# Binding a helical patch on a bacterial CBS domain protein

This site on a bacterial CBS domain-containing protein mixes hydrophobic helical surface with hydroxyl groups and charges of both signs. A binder has to cover the nonpolar side chains while leaving their polar neighbours either water or a suitable partner.

Target sequence: MVAKDIMTRDVVTVGPTLAVKELAKVFMKNRISGAPVVNKKGKIIGVVSEADIVAKKGKQVKNIMSAKVIQVDEGTAVEAIASIMTHHNIKRVPVMEEGKLLGIVSRADIIRAIAMGKHIALHTPVYDL

Starting minibinder, 68 residues: SNMTFKEMRDLIQIAAEDGAQNVRPVVQGLRKLFTNAQLRRAIRIILKNIELSEESRQALRQQIKELQ

The predicted pose of the binder on its target:
């Protein structure tokens, strides 16, 4: 079972010049606590979270984002993703292919996959986020 | 590839850190790949080394009992 089997494909992203006030609204509207930051070419240049809004000063996403992007590819094993998350103390990783964002894997995605047993990914559009 | 002992332990740790309610489903799901003795050993290492809520610690201790 690998990243592509469990990832959330419809990823909300933000731009680096988005105002932090608008970022908070994006998180609330979409019921998310973090998002990849992408440039105009669609490349990931950072990640930003609600914790960054609280902890950091700045008016734009680029001023509060983390520019280090810990990422995986679509074939990365779920257990390897979990080890990456524990090692880096992170809750989400973007899934990338040739510089393109394919999805996000969260700790909840991993927990659900393992708790369902046999490493079966269950992504349905009717689930709450 | 085959899941390692450390990878299995990291999965249990993620579950315990995310919430006590996640501990039992994840540990029981891993019984298909690991022996009860291996799972108990992983849980003891987590309890010794990782700061957790009391609820998560109690859930982990309960799994040791269920894995006898």
């Amino acid at each position: 079972m690998v990243a592509k089997d469990i990832m959330t494909r419809d990823v909300v992203t933000v731009g680096p010049t988005l105002a932090v006030k608008e970022l908070a609204k994006v998180f609330m509207k979409n019921r998310i606590s973090g998002a990849p930051v992408v440039n105009k070419k669609g490349k990931i240049i950072g990640v930003v979270s609600e914790a960054d809004i609280v902890a950091k000063k700045g008016k734009q996403v680029k001023n509060i984002m983390s520019a280090k992007v810990i990422q995986v590819d679509e074939g990365t094993a779920v257990e390897a993703i979990a080890s990456i998350m524990t090692h880096h103390n992170i809750k989400r990783v973007p899934v990338m292919e040739e510089g393109k964002l394919l999805g996000i894997v969260s700790r909840a995605d991993i927990i659900r996959a393992i708790a369902m047993g046999k490493h079966i990914a269950l992504h349905t559009p009717v689930y709450d986020l | 590839s085959n899941m390692t002992f450390k990878e299995m332990r990291d999965l249990i740790q993620i579950a315990a850190e995310d919430g006590a309610q996640n501990v039992r489903p994840v540990v029981q799901g891993l019984r298909k790949l690991f022996t009860n003795a291996q799972l108990r050993r992983a849980i003891r290492i987590i309890l010794k080394n990782i700061e957790l809520s009391e609820e998560s610690r109690q859930a982990l201790r309960q799994q040791i009992k269920e894995l006898q």

All structures and binding outcomes here are computed, not measured.

In the starting model, binder helix 1 lays Leu11 and Ile14 across target Ala82, Met85, Ile111 and Ile114. Its Asp10 hydrogen-bonds to target Ser83, and its Glu17 pairs with target Arg107. Helix 2 brings Asn22, Pro25, Val26 and Leu30 against target Ile111, Ile114 and Ala115. Each design is made from, and compared with, the best so far, called the incumbent.

## The periphery and the basic edge

Lys6→Glu + Gln13→Glu + Val23→Ile comes out behind in the prediction. Lys6 only grazes target Ser83 and the other positions have no steady partner, yet the variant cannot be placed confidently. The contacts do not explain this, and the start remains the incumbent.

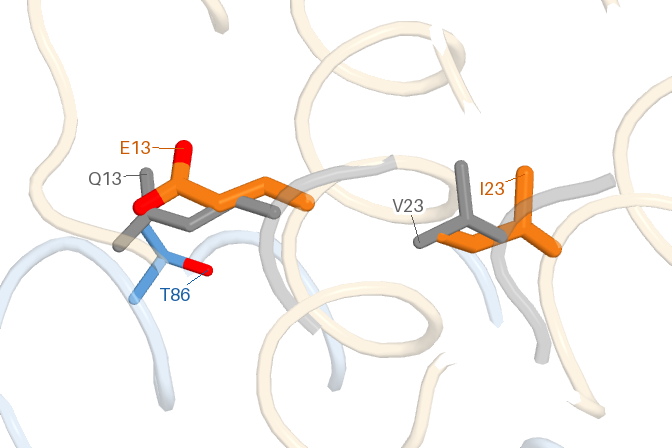
Gln13→Glu and Val23→Ile with target Thr86, showing old side chains in gray, new ones in orange and the target in blue. The close-ups each come from a single predicted structure, whose polar contacts are dashed; the text goes by what most predictions agree on, which may be fewer bonds.

Asp18→Glu increases predicted affinity and is carried forward. Aspartate simply rests on target Ile111, whereas glutamate keeps that contact, lies against target Arg107 and forms salt bridges with both Arg107 and Lys91. The extra methylene probably brings the carboxylate within reach of these positive charges.

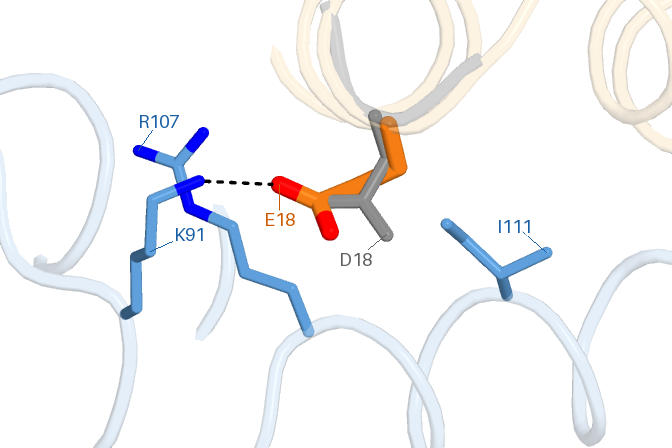
Asp18→Glu with target Lys91, Arg107 and Ile111.

## Around target Ile114

Leu30→Glu is strongly disfavored by the calculation. Leucine makes light contact with target Ile114, and with glutamate no reliable binding mode emerges. A carboxylate is costly to dehydrate beside a hydrocarbon, and the leucine may also support the binder's own fold.

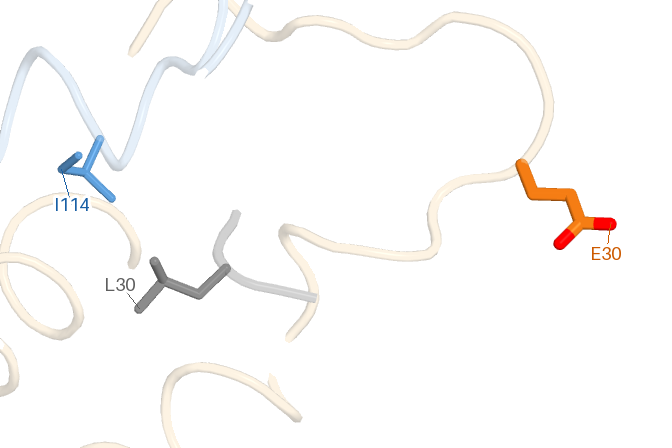
Leu30→Glu with target Ile114, the variant overlaid on the earlier design's pose.

Lys32→Pro is expected to help and joins the incumbent. Lysine brushes target Gly117, while proline has no consistent target contact. The interface offers no clear reason for the gain, and proline usually strains a helix.

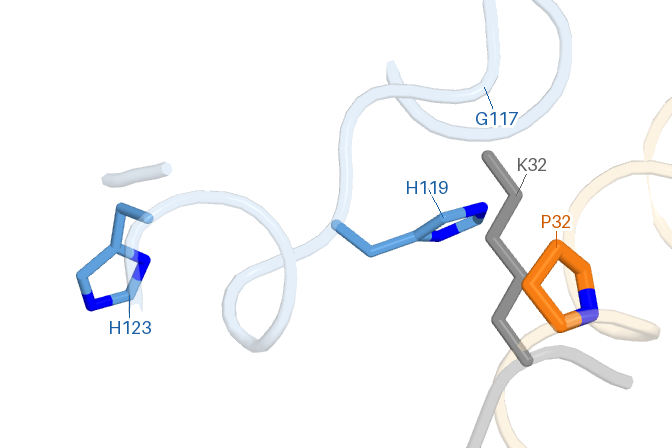
Lys32→Pro with target Gly117, His119 and His123.

Glu7→Arg + Asp10→Glu + Leu30→Lys is much less likely to bind, by the model. In the incumbent, Glu7 lies against target Glu79, Asp10 hydrogen-bonds to target Ser83 and Thr86, and Leu30 meets target Ile114. The variant has no dependable placement. Arginine should complement Glu79, but a displaced carboxylate or another charge at position 30 could outweigh that; the effects cannot be separated.

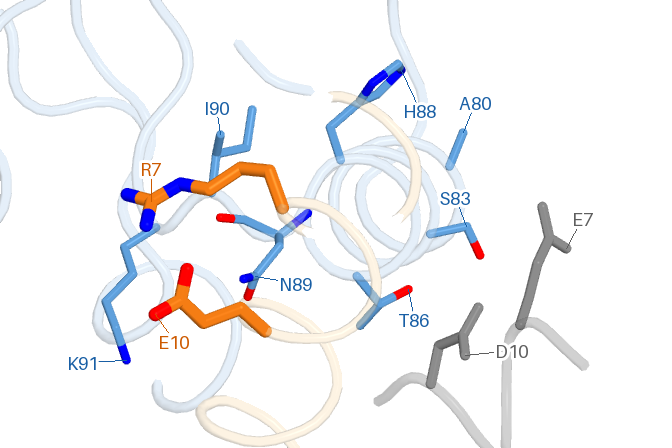
Glu7→Arg and Asp10→Glu overlaid on the earlier design's pose, with target Ala80, Ser83, Thr86 and Lys91 among the residues drawn.

## Helix 2 along the target isoleucines

Val26→Met leaves predicted affinity about level, so valine stays. Both side chains touch target Ile111 and Ile114, suggesting that flexible methionine adapts to the space without finding anything new.

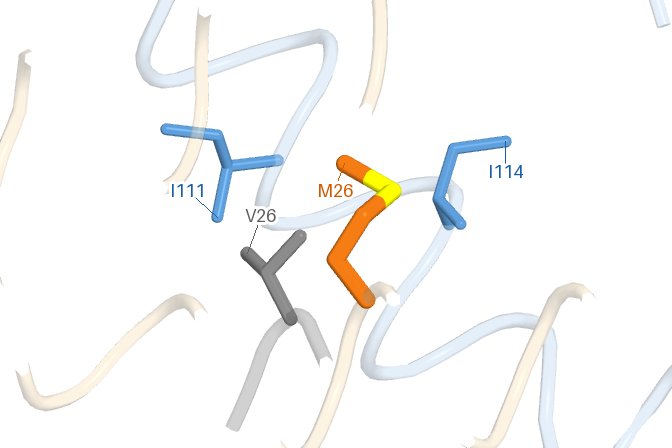
Val26→Met with target Ile111 and Ile114.

Asn22→Phe comes out far behind in the prediction. The ring still meets target Ile111, as asparagine does, but binder Val26 loses Ile111 and binder Leu30 loses Ile114. Its bulk may prop helix 2 away from the surface.

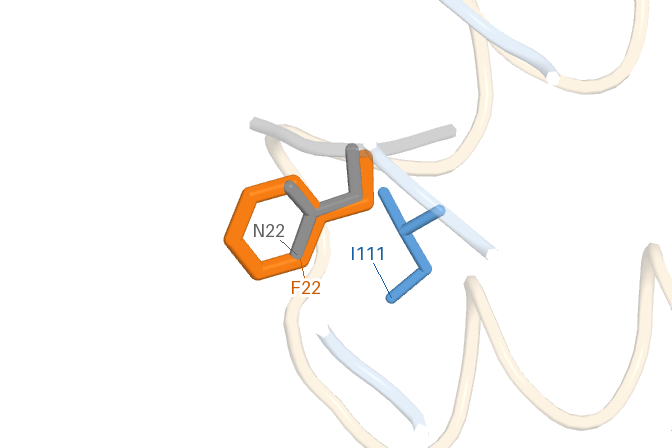
Asn22→Phe with target Ile111.

The calculation is essentially indifferent to Gly29→Ser, which is not kept. Glycine skims target Ile114 and His119, while serine sits against Ile114 and hydrogen-bonds to its backbone. Meanwhile binder Val26 parts from Ile111 and Leu30 from Ile114, so gains and losses plausibly cancel.

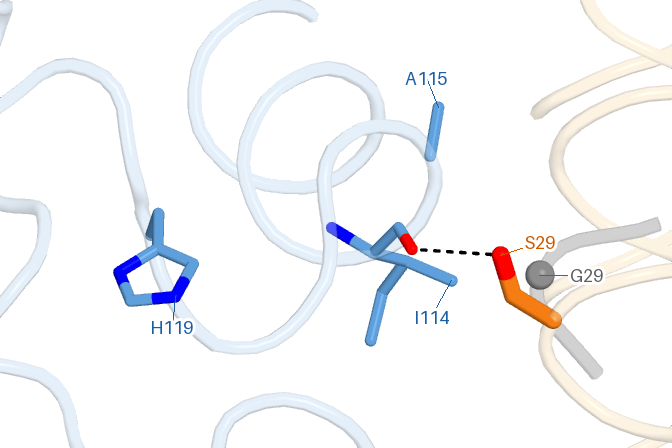
Gly29→Ser with target Ile114, Ala115 and His119.

With Val26→Phe, predicted affinity decreases sharply. Position 26 still contacts target Ile111 and Ile114, but binder Glu18 loses its salt bridge to Lys91, Pro25 leaves Ala115, and Leu30 leaves Ile114. Since methionine is tolerated, the likely problem is a broad, rigid ring that fits only by shifting its neighbours.

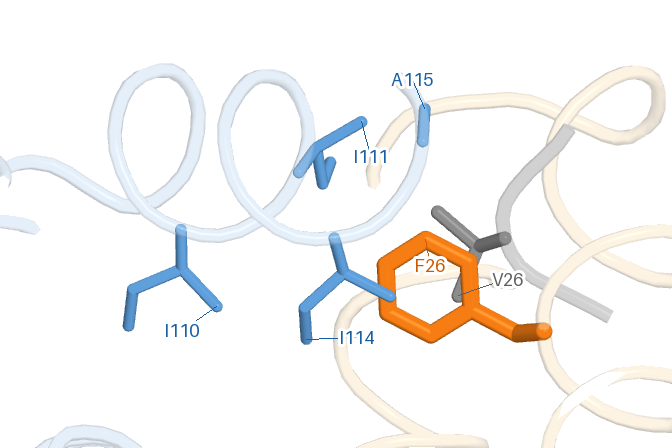
Val26→Phe with target Ile110, Ile111, Ile114 and Ala115.

## The face shared by both helices

Asp10→Met + Pro25→Lys + Val26→Leu is expected to hurt badly, and no convincing complex forms in the model. Methionine cannot replace the aspartate's hydrogen bonds to target Ser83 and Thr86. Lysine puts a charge where proline meets target Ala115, and leucine reshapes the contact with target Ile111 and Ile114. Any of these could contribute.

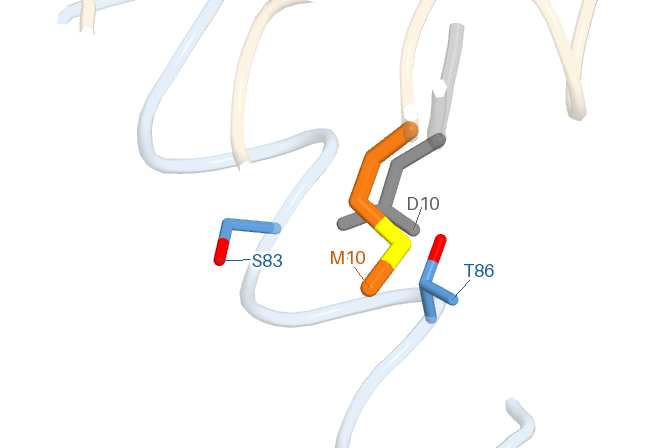
Asp10→Met with target Ser83 and Thr86.

Leu11→Ile + Gln21→Glu + Gly29→Ala is favored by the calculation and becomes the incumbent. Ile11 retains target Glu79 and Ile114 but gives up Ala82, position 21 has no steady partner in either form, and Ala29 settles onto Ile114, which glycine only skims. Binder Pro25 and Val26 lose their target contacts. Alanine offers a small nonpolar surface and stabilizes helices better than glycine, which may compensate, but no single mutation can be credited.

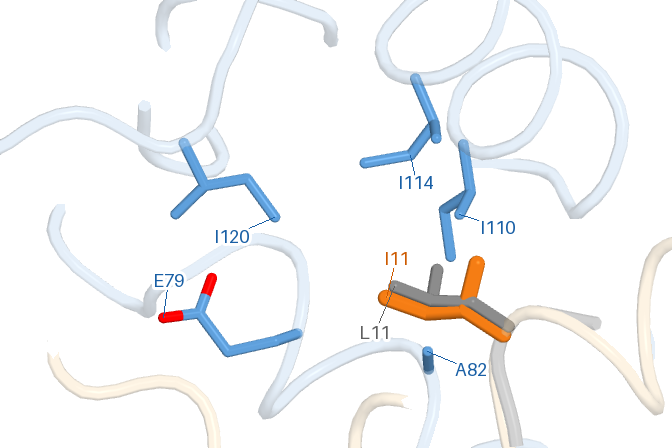
Leu11→Ile with target Glu79, Ala82, Ile110, Ile114 and Ile120.

Ala15→Leu makes the design far less likely to bind, by the model. Alanine only just reaches target Ile111, and the leucine variant finds no settled position. A light contact need not mean spare room: the larger side chain may crowd the target or the binder's own helices.

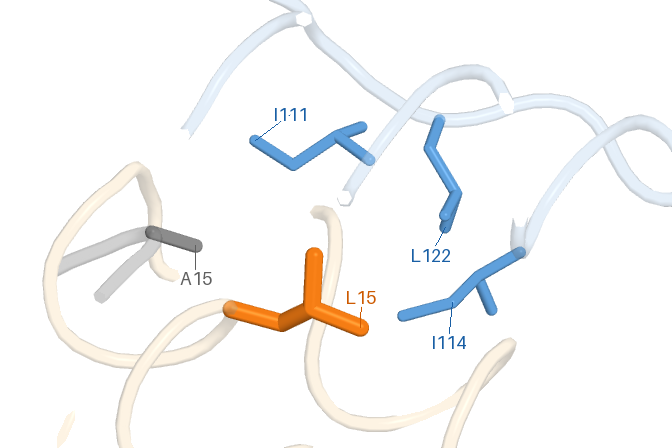
Ala15→Leu with target Ile111, Ile114 and Leu122.

## Polar contacts and flanking positions

Glu7→Asn + Asp10→Trp + Ala15→Leu falls far behind in the prediction, with no trustworthy docking arrangement. Asparagine removes a like charge near target Glu79, but tryptophan replaces the compact acceptor for target Ser83 and Thr86. Leu15, near target Ile111, is already heavily disfavored alone, so this design says little about the other mutations.

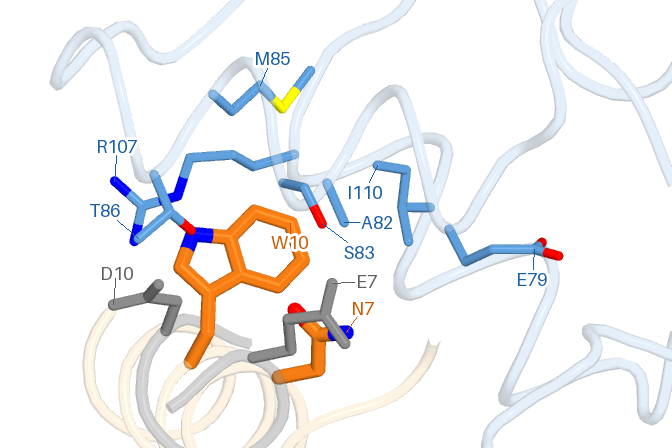
Asp10→Trp and Glu7→Asn with target residues including Glu79, Ser83, Thr86 and Arg107.

Predicted affinity decreases with Glu17→Tyr + Glu18→Asp + Asn22→Ser. Tyrosine leans on target Arg107 without the former salt bridge, and Asp18 keeps only target Ile111, losing Lys91 and Arg107. Ser22 still touches Ile111, and binder Val26 regains it. Lost charge pairing is a likely cause, consistent with the earlier comparison at position 18.

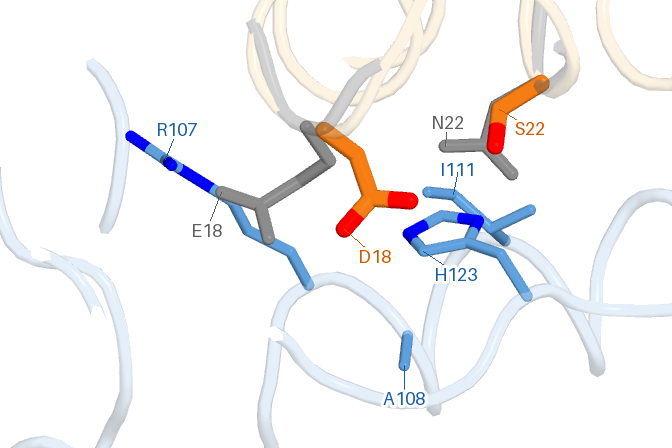
Glu18→Asp and Asn22→Ser with target Arg107, Ala108, Ile111 and His123, the old binder overlaid on the new pose.

Lys6→Met is expected to make little difference, and lysine stays. Either side chain merely grazes target Ser83, so this charge appears to matter little to the interface.

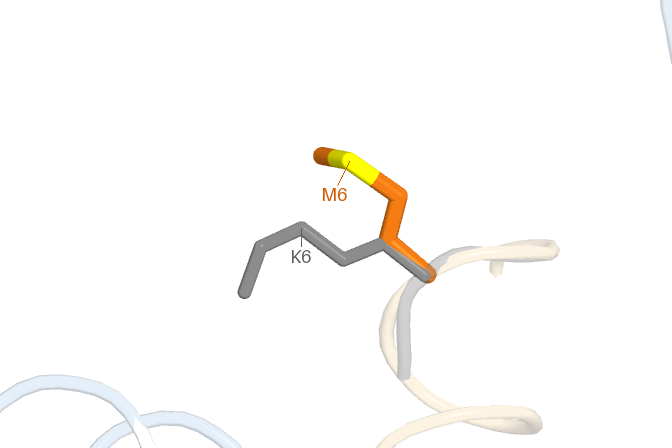
Lys6→Met, the old binder overlaid on the new pose, with no target residue near enough to draw.

Pro32→Lys comes out about even in the prediction, and the incumbent keeps proline. A glancing contact with target His119 gives way to one with Gly117. Proline's earlier advantage may therefore depend on the surrounding sequence, or reflect variation in the calculation.

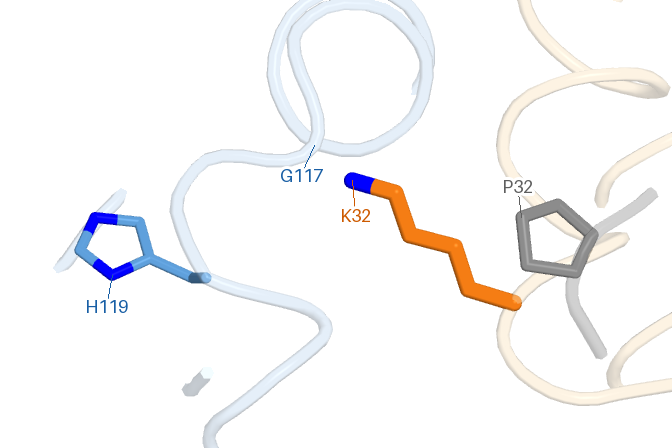
Pro32→Lys with target Gly117 and His119.

## The whole interface

The best design carries Leu11→Ile + Asp18→Glu + Gln21→Glu + Gly29→Ala + Lys32→Pro. It comes out far ahead of the start in the prediction, with a confidently modelled interface.

Its sequence: SNMTFKEMRDIIQIAAEEGAENVRPVVQALRPLFTNAQLRRAIRIILKNIELSEESRQALRQQIKELQ

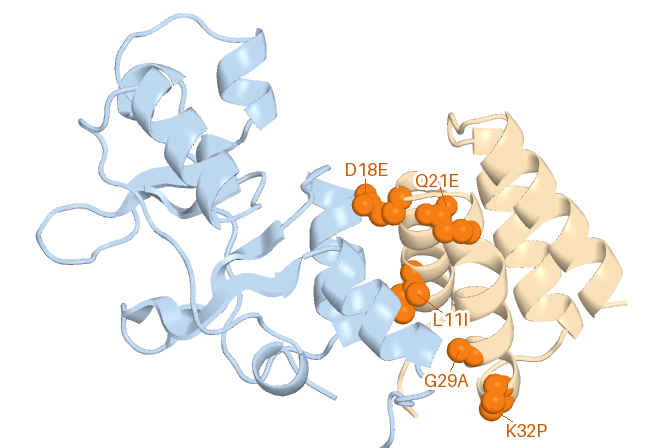
The final complex, with the target pale blue, the binder pale orange and side chains that differ from the start as orange spheres.

The predictions favor a compact nonpolar centre bordered by well-placed acids. Binder Ile14, never varied here, spans target Ala82, Met85, Thr86, Arg107 and Ile111, while binder Ile11, Ala29 and Leu30 gather around target Ile114. The clearest preference at the border is glutamate at binder position 18, long enough to reach target Lys91 and Arg107. Binder Glu17 also pairs with Arg107, and binder Asp10 accepts hydrogen bonds from target Ser83 and Thr86. Both look worth keeping, though their replacements appear only in combinations.

The calculations disfavor leucine in place of the small Ala15, phenylalanine at binder positions 22 and 26, and charge at position 30, most directly shown for glutamate. Peripheral positions 6 and 32 allow some latitude. On this target, the model prefers modest side chains that let both binder helices lie close, with acids long enough to meet the basic edge.